# Substitutions in a minibinder against peptide-methionine (R)-S-oxide reductase

The target was peptide-methionine (R)-S-oxide reductase from Rhabditida.

Target sequence: MSRLIGLLKSASRSMAASSRGKSAMDSLGKQDPKQVTSEEWKKVLTPLEYSVAREGGTERPFSGKFDKHFESGLYVCRCCGAQLFKSDAKFKSGCGWPAFSKSVDNDLNIVRLKDTSMGMERVEVRCKQCNAHLGHVFDDGPKETGERYCINSCSIDFEK

Starting binder sequence: QETFTREELLEAFERARRTGNPELVRMGEKLEQFYYESNAGNPEEFRPSPGFRAAFRALRRLLRRV

The two are predicted to dock like this:
């Protein structure tokens, strides 16, 4: 009994941790986003999505579909569907991109990288599962967390 | 010590985009991104770092050659 219950709990946690929303890679028939090639990403992403999420570009400020979007639900990686942010963490920052005060499960699907491009220091955030560029995180956020994730709309999708 | 007006910043970002030169376009986009990210939509509070100032001066010099 106890060993079987332990195995069932472990499998349940593993399945929940691997849970993904709908995403661009769904049409490729692959389950591991790390196996998707750059050419395959180009086939399923728009040129802007590819430029931002795969090549580290940025969308123009105030242009993204989620910039002023405040509906209840979950934001997932546009590329692979990994769960990234909940709507209750989204706030109005005025920076020109969607802003979140915290991520799902304390960066469960987010990695942080130092970014010193052009001599300006920032902290880049990427999707941990597919390495998509999401944006940057700052330490000037709301008091509850002190953090502000500034995220490109074209790197995320929304699920109610 | 040098400051830049909002108008000077926005003009340079737009000029860089209009060049169609991939390097200048990318420089302008990164500086524009940093400008907006750093003030959280409050441009009167923008205090450019030494790195930003150097990069912006470099962009403006390159734009004069185009």

All structures and binding effects described here were predicted by computation rather than measured in the laboratory.

## G41T

Replacing the binder's loop residue G41 with threonine was predicted to leave binding essentially unchanged. Glycine had only grazed target S93, G94 and C95, and threonine made no persistent contact, so there was apparently little to lose. The starting design remained the reference, the best design so far against which each variant was compared.

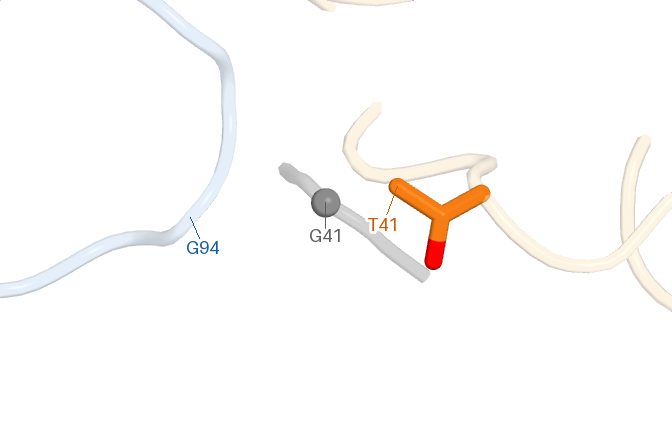
G41T near target G94, with the old binder overlaid on the new pose, the old residue in gray, the new in orange and the target in blue. Only one of the repeated predictions is pictured each time, with dashes for its possible hydrogen bonds; a bond that most other predictions lack is treated as absent in the text.

## Y36F

Y36F, in the binder's second helix, was predicted to be tolerated without benefit and was not kept. Like tyrosine, phenylalanine lay against target P61, F62 and W97. This suggested that the aromatic ring did the work on this hydrophobic patch and that the hydroxyl was dispensable.

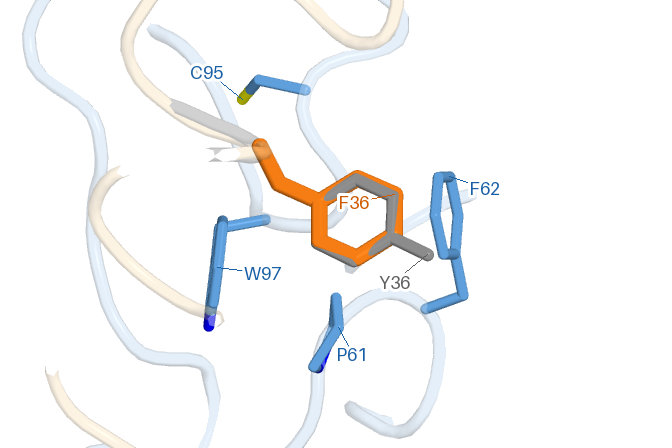
Y36F beside target P61, F62, C95 and W97.

## Q33E and A40P

Together, Q33E in the second helix and A40P in the following loop were predicted to strengthen binding. Glutamate preserved glutamine's hydrogen bond to target T58 and its packing against T58 and W97, while a salt bridge replaced the hydrogen bond to target R122. Proline settled against target S93, C95 and R148, which alanine had scarcely reached. Charge pairing and a stiffer, better packed loop were both plausible causes, but neither substitution was tested alone. Both entered the reference.

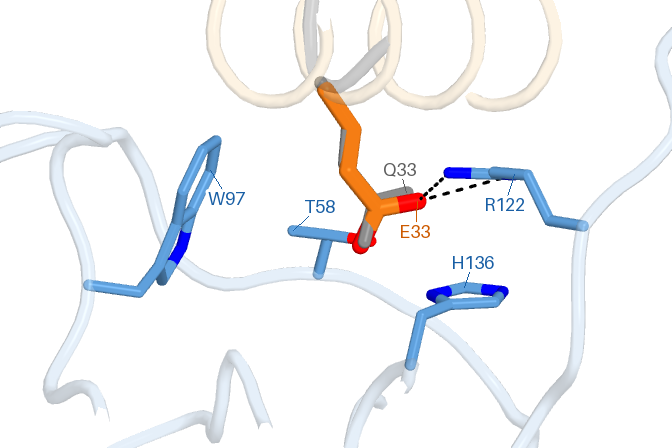
Q33E among target T58, W97, R122 and H136.

## S49V

The binder loop substitution S49V was predicted to stabilize the complex and was carried forward. Neither serine nor valine maintained contact with the target, so the contacts did not explain the gain. A branched, nonpolar side chain may have influenced the shape of the loop.

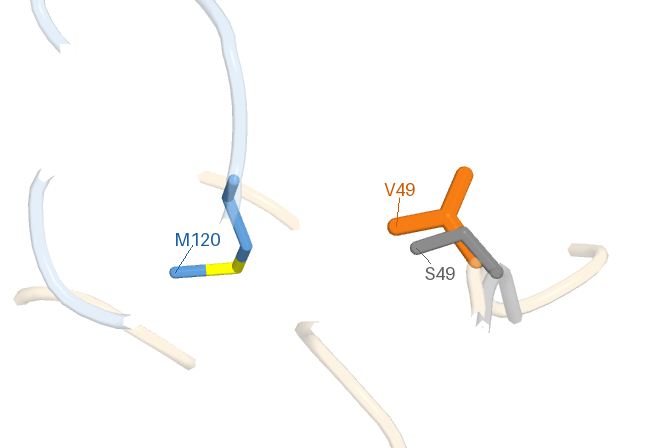
S49V with target M120.

## S38V and R47E

A variant combining S38V in the second helix with R47E in the loop was, by the model, about as likely to bind as the reference. Neither position engaged the target steadily before or after the change, which was consistent with even a charge reversal having little net effect. The pair was not retained.

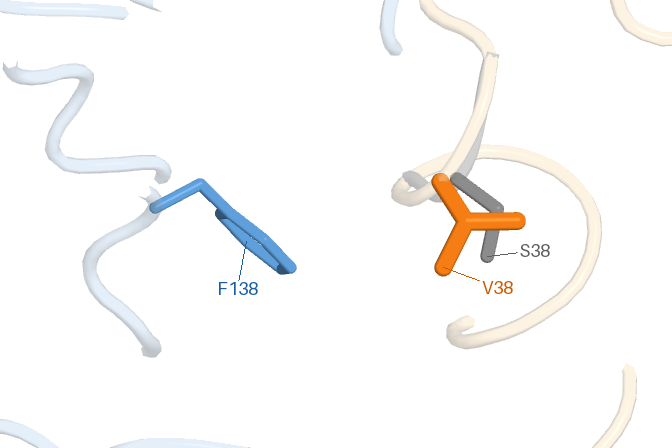
S38V with target F138.

## A54R

A54R, in the binder's third helix, was predicted to be neutral and was not adopted. Alanine had no lasting contact with the target, and the much longer, positively charged arginine found no partner there either.

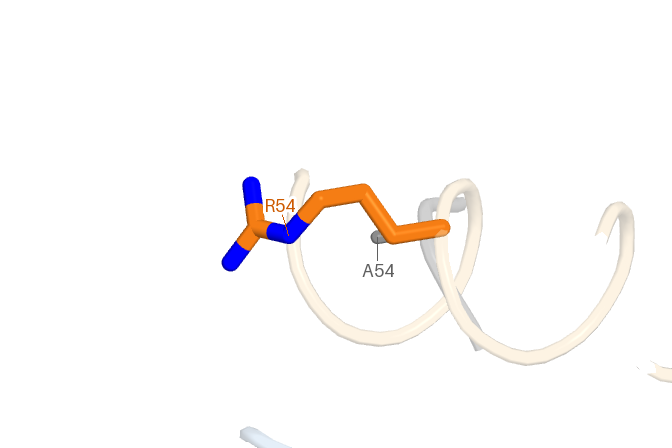
A54R, with no target residue close enough to be drawn.

## Y36V

Substituting valine for binder Y36 was predicted to weaken binding greatly. Valine still touched target P61 and W97 but no longer reached F62. Elsewhere, binder P40 lost its packing against target S93, while binder E37 gained packing against target R122. Given that phenylalanine had been tolerated, valine was probably too small to cover the patch spanned by a ring. The reference kept tyrosine.

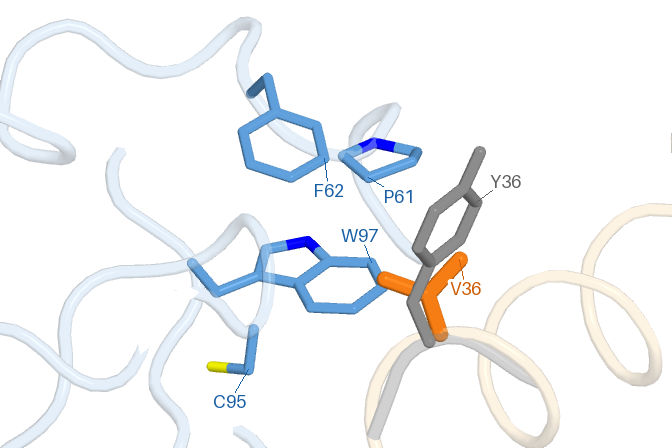
Y36V beside target P61, F62, C95 and W97.

## E37Q and F52I

Pairing E37Q in the second helix with F52I in the third was predicted to destabilize the complex, and neither was kept. Glutamine retained the packing against target W97 and F138 and the backbone hydrogen bond to target R148, but exchanged the salt bridge with target R122 for hydrogen bonds to R122 and H136. Isoleucine lost the contact that phenylalanine had made with target M120.

The binder's loop also loosened: P40 left target S93 and C95, and G41 lost a backbone hydrogen bond to target G94 that was present in the reference. The missing charge, the reduced packing or both could have been responsible.

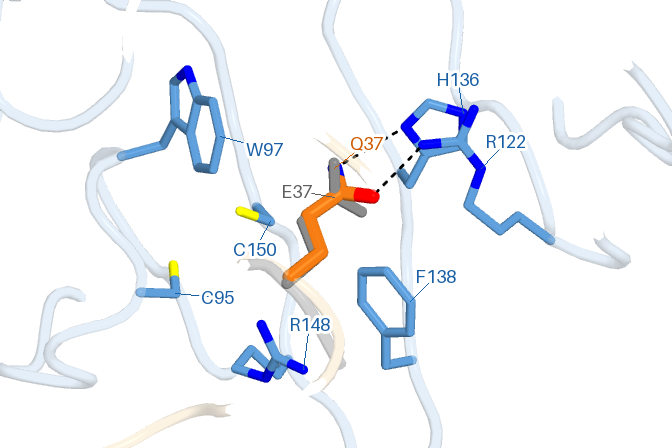
E37Q among target residues including W97, R122, H136, F138 and R148.

## E29Q

E29Q, in the binder's second helix, made no appreciable difference to predicted binding. Glutamate had only brushed target T58, and glutamine lay just as lightly against target G57 and T58. The charge seemed to contribute little in this reference, which stayed as it was.

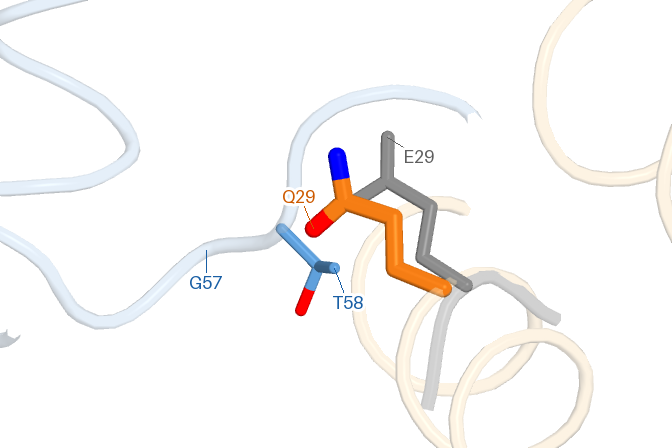
E29Q near target G57 and T58.

## K30E

The charge reversal K30E, in the same helix, was predicted to weaken binding and was discarded. Lysine had hydrogen-bonded to the backbone of target G56, although it sat near the similarly charged target R122. Glutamate kept the packing against target M118, formed a salt bridge with R122 and hydrogen-bonded to target S117. However, it gave up the G56 bond and approached the negative target D115. These costs apparently outweighed the new pairing.

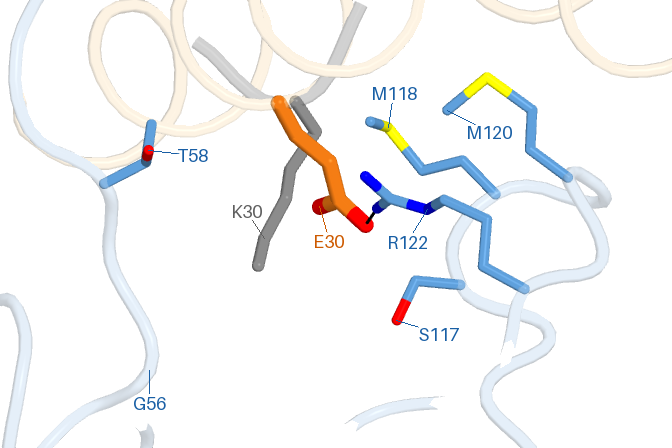
K30E with target G56, T58, S117, M118, M120 and R122.

## E37F

Phenylalanine in place of binder E37 was predicted to be highly damaging, and the reference was unchanged. The ring packed against target W97, H136, F138 and C150, but the salt bridge to target R122 and the backbone hydrogen bond to target R148 disappeared. Binder L31 also lost contact with target M120, as did binder P40 with target S93. Despite its aromatic lining, this arginine-flanked pocket appeared to need polar interactions that packing could not replace.

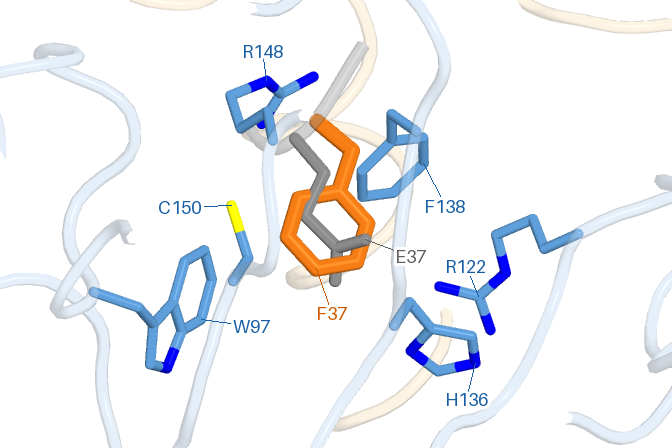
E37F among target W97, R122, H136, F138, R148 and C150.

## E32Q

With E32Q in its second helix, the design was much less likely to bind, by the model, so glutamate was retained. Both side chains rested against target P61, and the only other change was an added hydrogen bond from binder E37 to target H136. These contacts did not account for so large a loss. Longer-range attraction between glutamate and target R60 was one possible explanation.

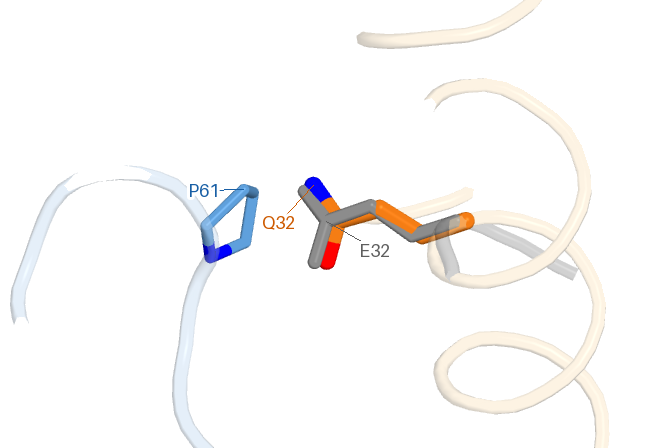
E32Q beside target P61.

## E37W

The binder substitution E37W was predicted to destabilize the complex severely and was not kept. The variant could not be placed on the target with confidence, so its contacts could not be interpreted. Tryptophan removed the charge that had paired with target R122 and was probably too bulky for the space beside target W97 and F138.

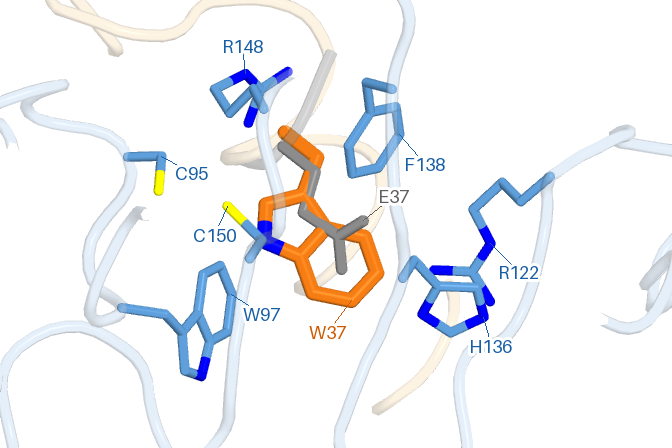
E37W with target residues including W97, R122, F138 and R148.

## Y36W

Enlarging binder Y36 to tryptophan was predicted to weaken binding, though less than valine had. Tryptophan met the same target residues, P61, F62 and W97, so no lost contact explained the result. Taken together, the variants at this position suggested that a single six-membered ring fitted the patch best. Tyrosine stayed in the reference.

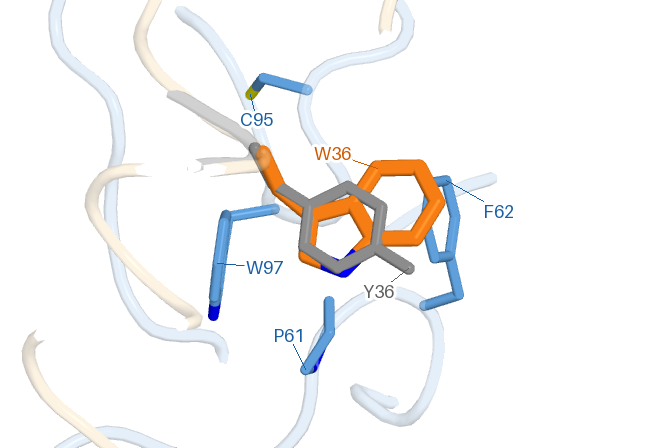
Y36W beside target P61, F62, C95 and W97.

## E37D

Shortening binder E37 to aspartate was predicted to be advantageous, and this variant became the reference. Aspartate kept the packing against target W97 and F138 and the backbone hydrogen bond to target R148. It added contact with target C150, and its salt bridge went to R148 instead of target R122. Further along the helix, binder E29 now packed against target T58 and hydrogen-bonded to its backbone, and binder K30 also bonded to T58.

The shorter acid may have let the helix sit more closely. It also gave each target arginine its own partner, with binder E33 serving R122 and binder D37 serving R148.

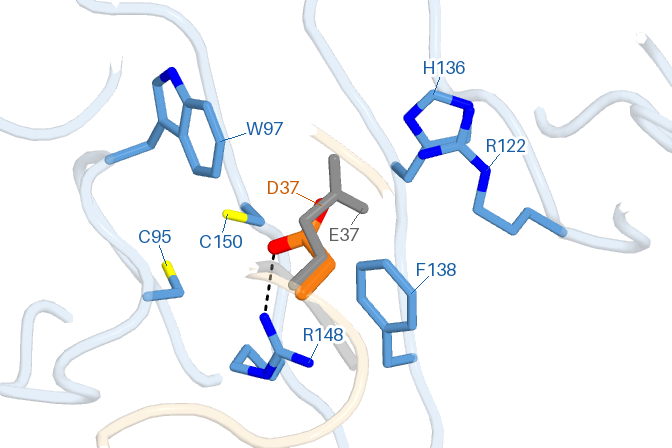
E37D among target residues including W97, R122, F138, R148 and C150.

## G41L

G41L, in the binder's loop, was predicted to weaken binding sharply and was not adopted. Glycine's backbone had hydrogen-bonded to that of target G94, whereas leucine only skimmed target S93. Binder D37 gained a salt bridge to target R122 and binder P40 gained contact with G94, but binder E29 and K30 lost their hold on target T58.

Threonine had been tolerated here in the starting design, which lacked the G94 bond. Glycine may therefore have become important only once the loop lay close against the target, although leucine's greater bulk could also have explained the difference.

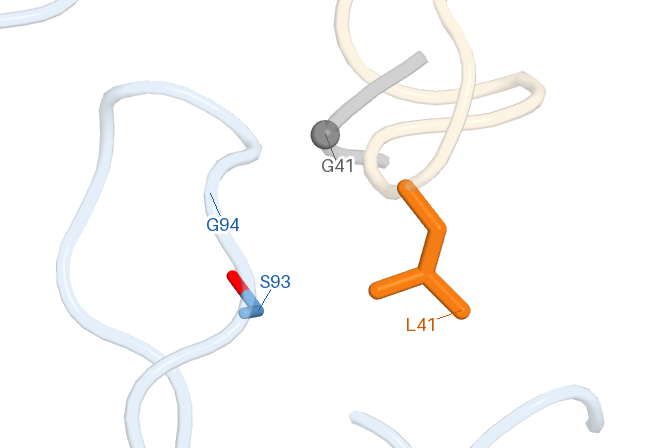
G41L near target S93 and G94.

## V49Q

Exchanging binder V49 for glutamine was predicted to be strongly damaging, and valine was kept. Glutamine packed against target M120, which valine had hardly touched. Binder D37 gained a salt bridge to target R122, and binder G41 a backbone hydrogen bond to target S93. Against these gains, binder E29 and K30 again lost their interactions with target T58. Since valine outperformed both serine and glutamine with little direct contact, its role was probably indirect, perhaps in shaping the loop and the seating of the binder.

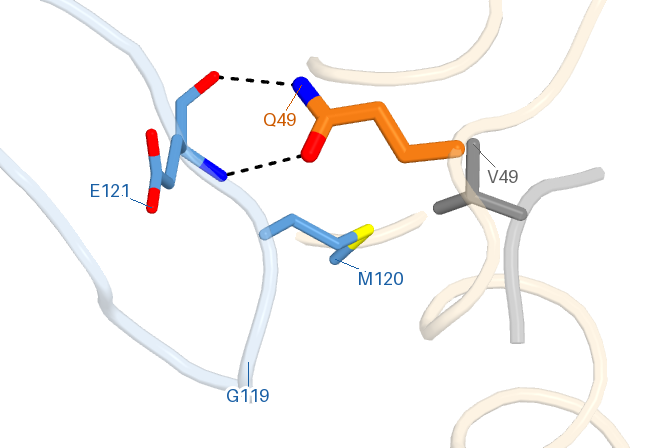
V49Q near target G119, M120 and E121.

## R17Y and E29Q

The variant carrying R17Y in the first helix and E29Q in the second was far less likely to bind, by the model, and was set aside. Tyrosine preserved arginine's packing against target R60 while removing a like-charge encounter. Glutamine lost glutamate's packing and hydrogen bond at target T58, remaining only loosely near G57 and T58. Salt bridges appeared from binder E32 to target R60 and from binder D37 to target R122, but binder K30, D37 and P40 lost contacts with target T58, C150 and S93, respectively.

E29Q had been neutral earlier, but that was before E29 engaged T58. The loss therefore could not be assigned to either substitution.

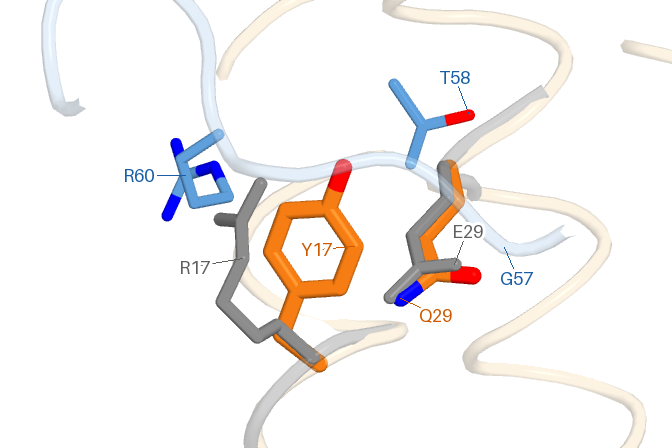
R17Y and E29Q with target G57, T58 and R60.

## P40E

P40E, in the binder's loop, was predicted to destabilize the complex greatly and was not retained. Proline had rested against target S93, C95 and R148, whereas no reliable bound arrangement emerged for the glutamate variant. The compact ring and its restraint on the backbone may have mattered more than any attraction between a new acid and R148.

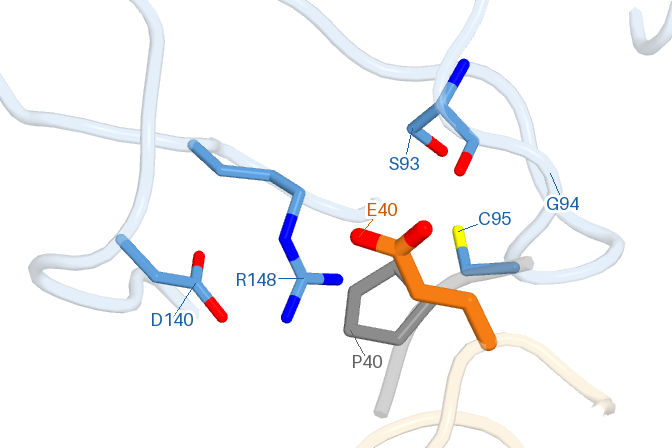
P40E with target S93, G94, C95, D140 and R148.

## The final design: Q33E, E37D, A40P and S49V

The best design carried Q33E, E37D, A40P and S49V. It was predicted to bind much more strongly than the starting design, and its interface was modelled with confidence.

Final binder sequence: QETFTREELLEAFERARRTGNPELVRMGEKLEEFYYDSNPGNPEEFRPVPGFRAAFRALRRLLRRV

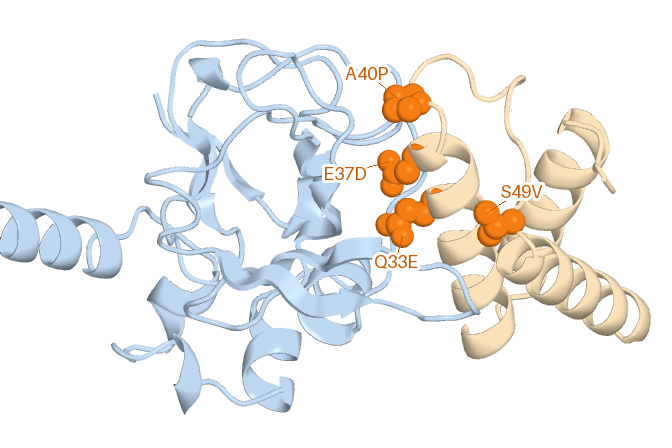
The final complex, with the target in pale blue, the binder in pale orange and the side chains that differ from the start as orange spheres.

The predictions favored an interface built around the binder's second helix. Position 37 did best with a short acid that packed against target W97, F138 and C150 and paired with R148. Position 36 needed tyrosine or phenylalanine against target P61, F62 and W97. Glutamate was preferred to glutamine at 32, and lysine to glutamate at 30. Binder E33, introduced together with P40, paired with target R122 and joined binder E29 and K30 in hydrogen bonding to target T58.

In the binder's loop, the favored combination was proline at 40, glycine at 41 bonded to the backbone of target G94, and valine at 49. Binder M27, L31, F34, F52 and A55 provided a nonpolar surface for target M118 and M120, although none was varied alone.

The predictions argued against aromatic residues at binder position 37, a much smaller or larger side chain at 36, glutamate at 40, leucine at 41 in the engaged loop, and the polar residues tried at 49. They also cautioned against pursuing an extra salt bridge at the expense of existing hydrogen bonds to target G56 and T58.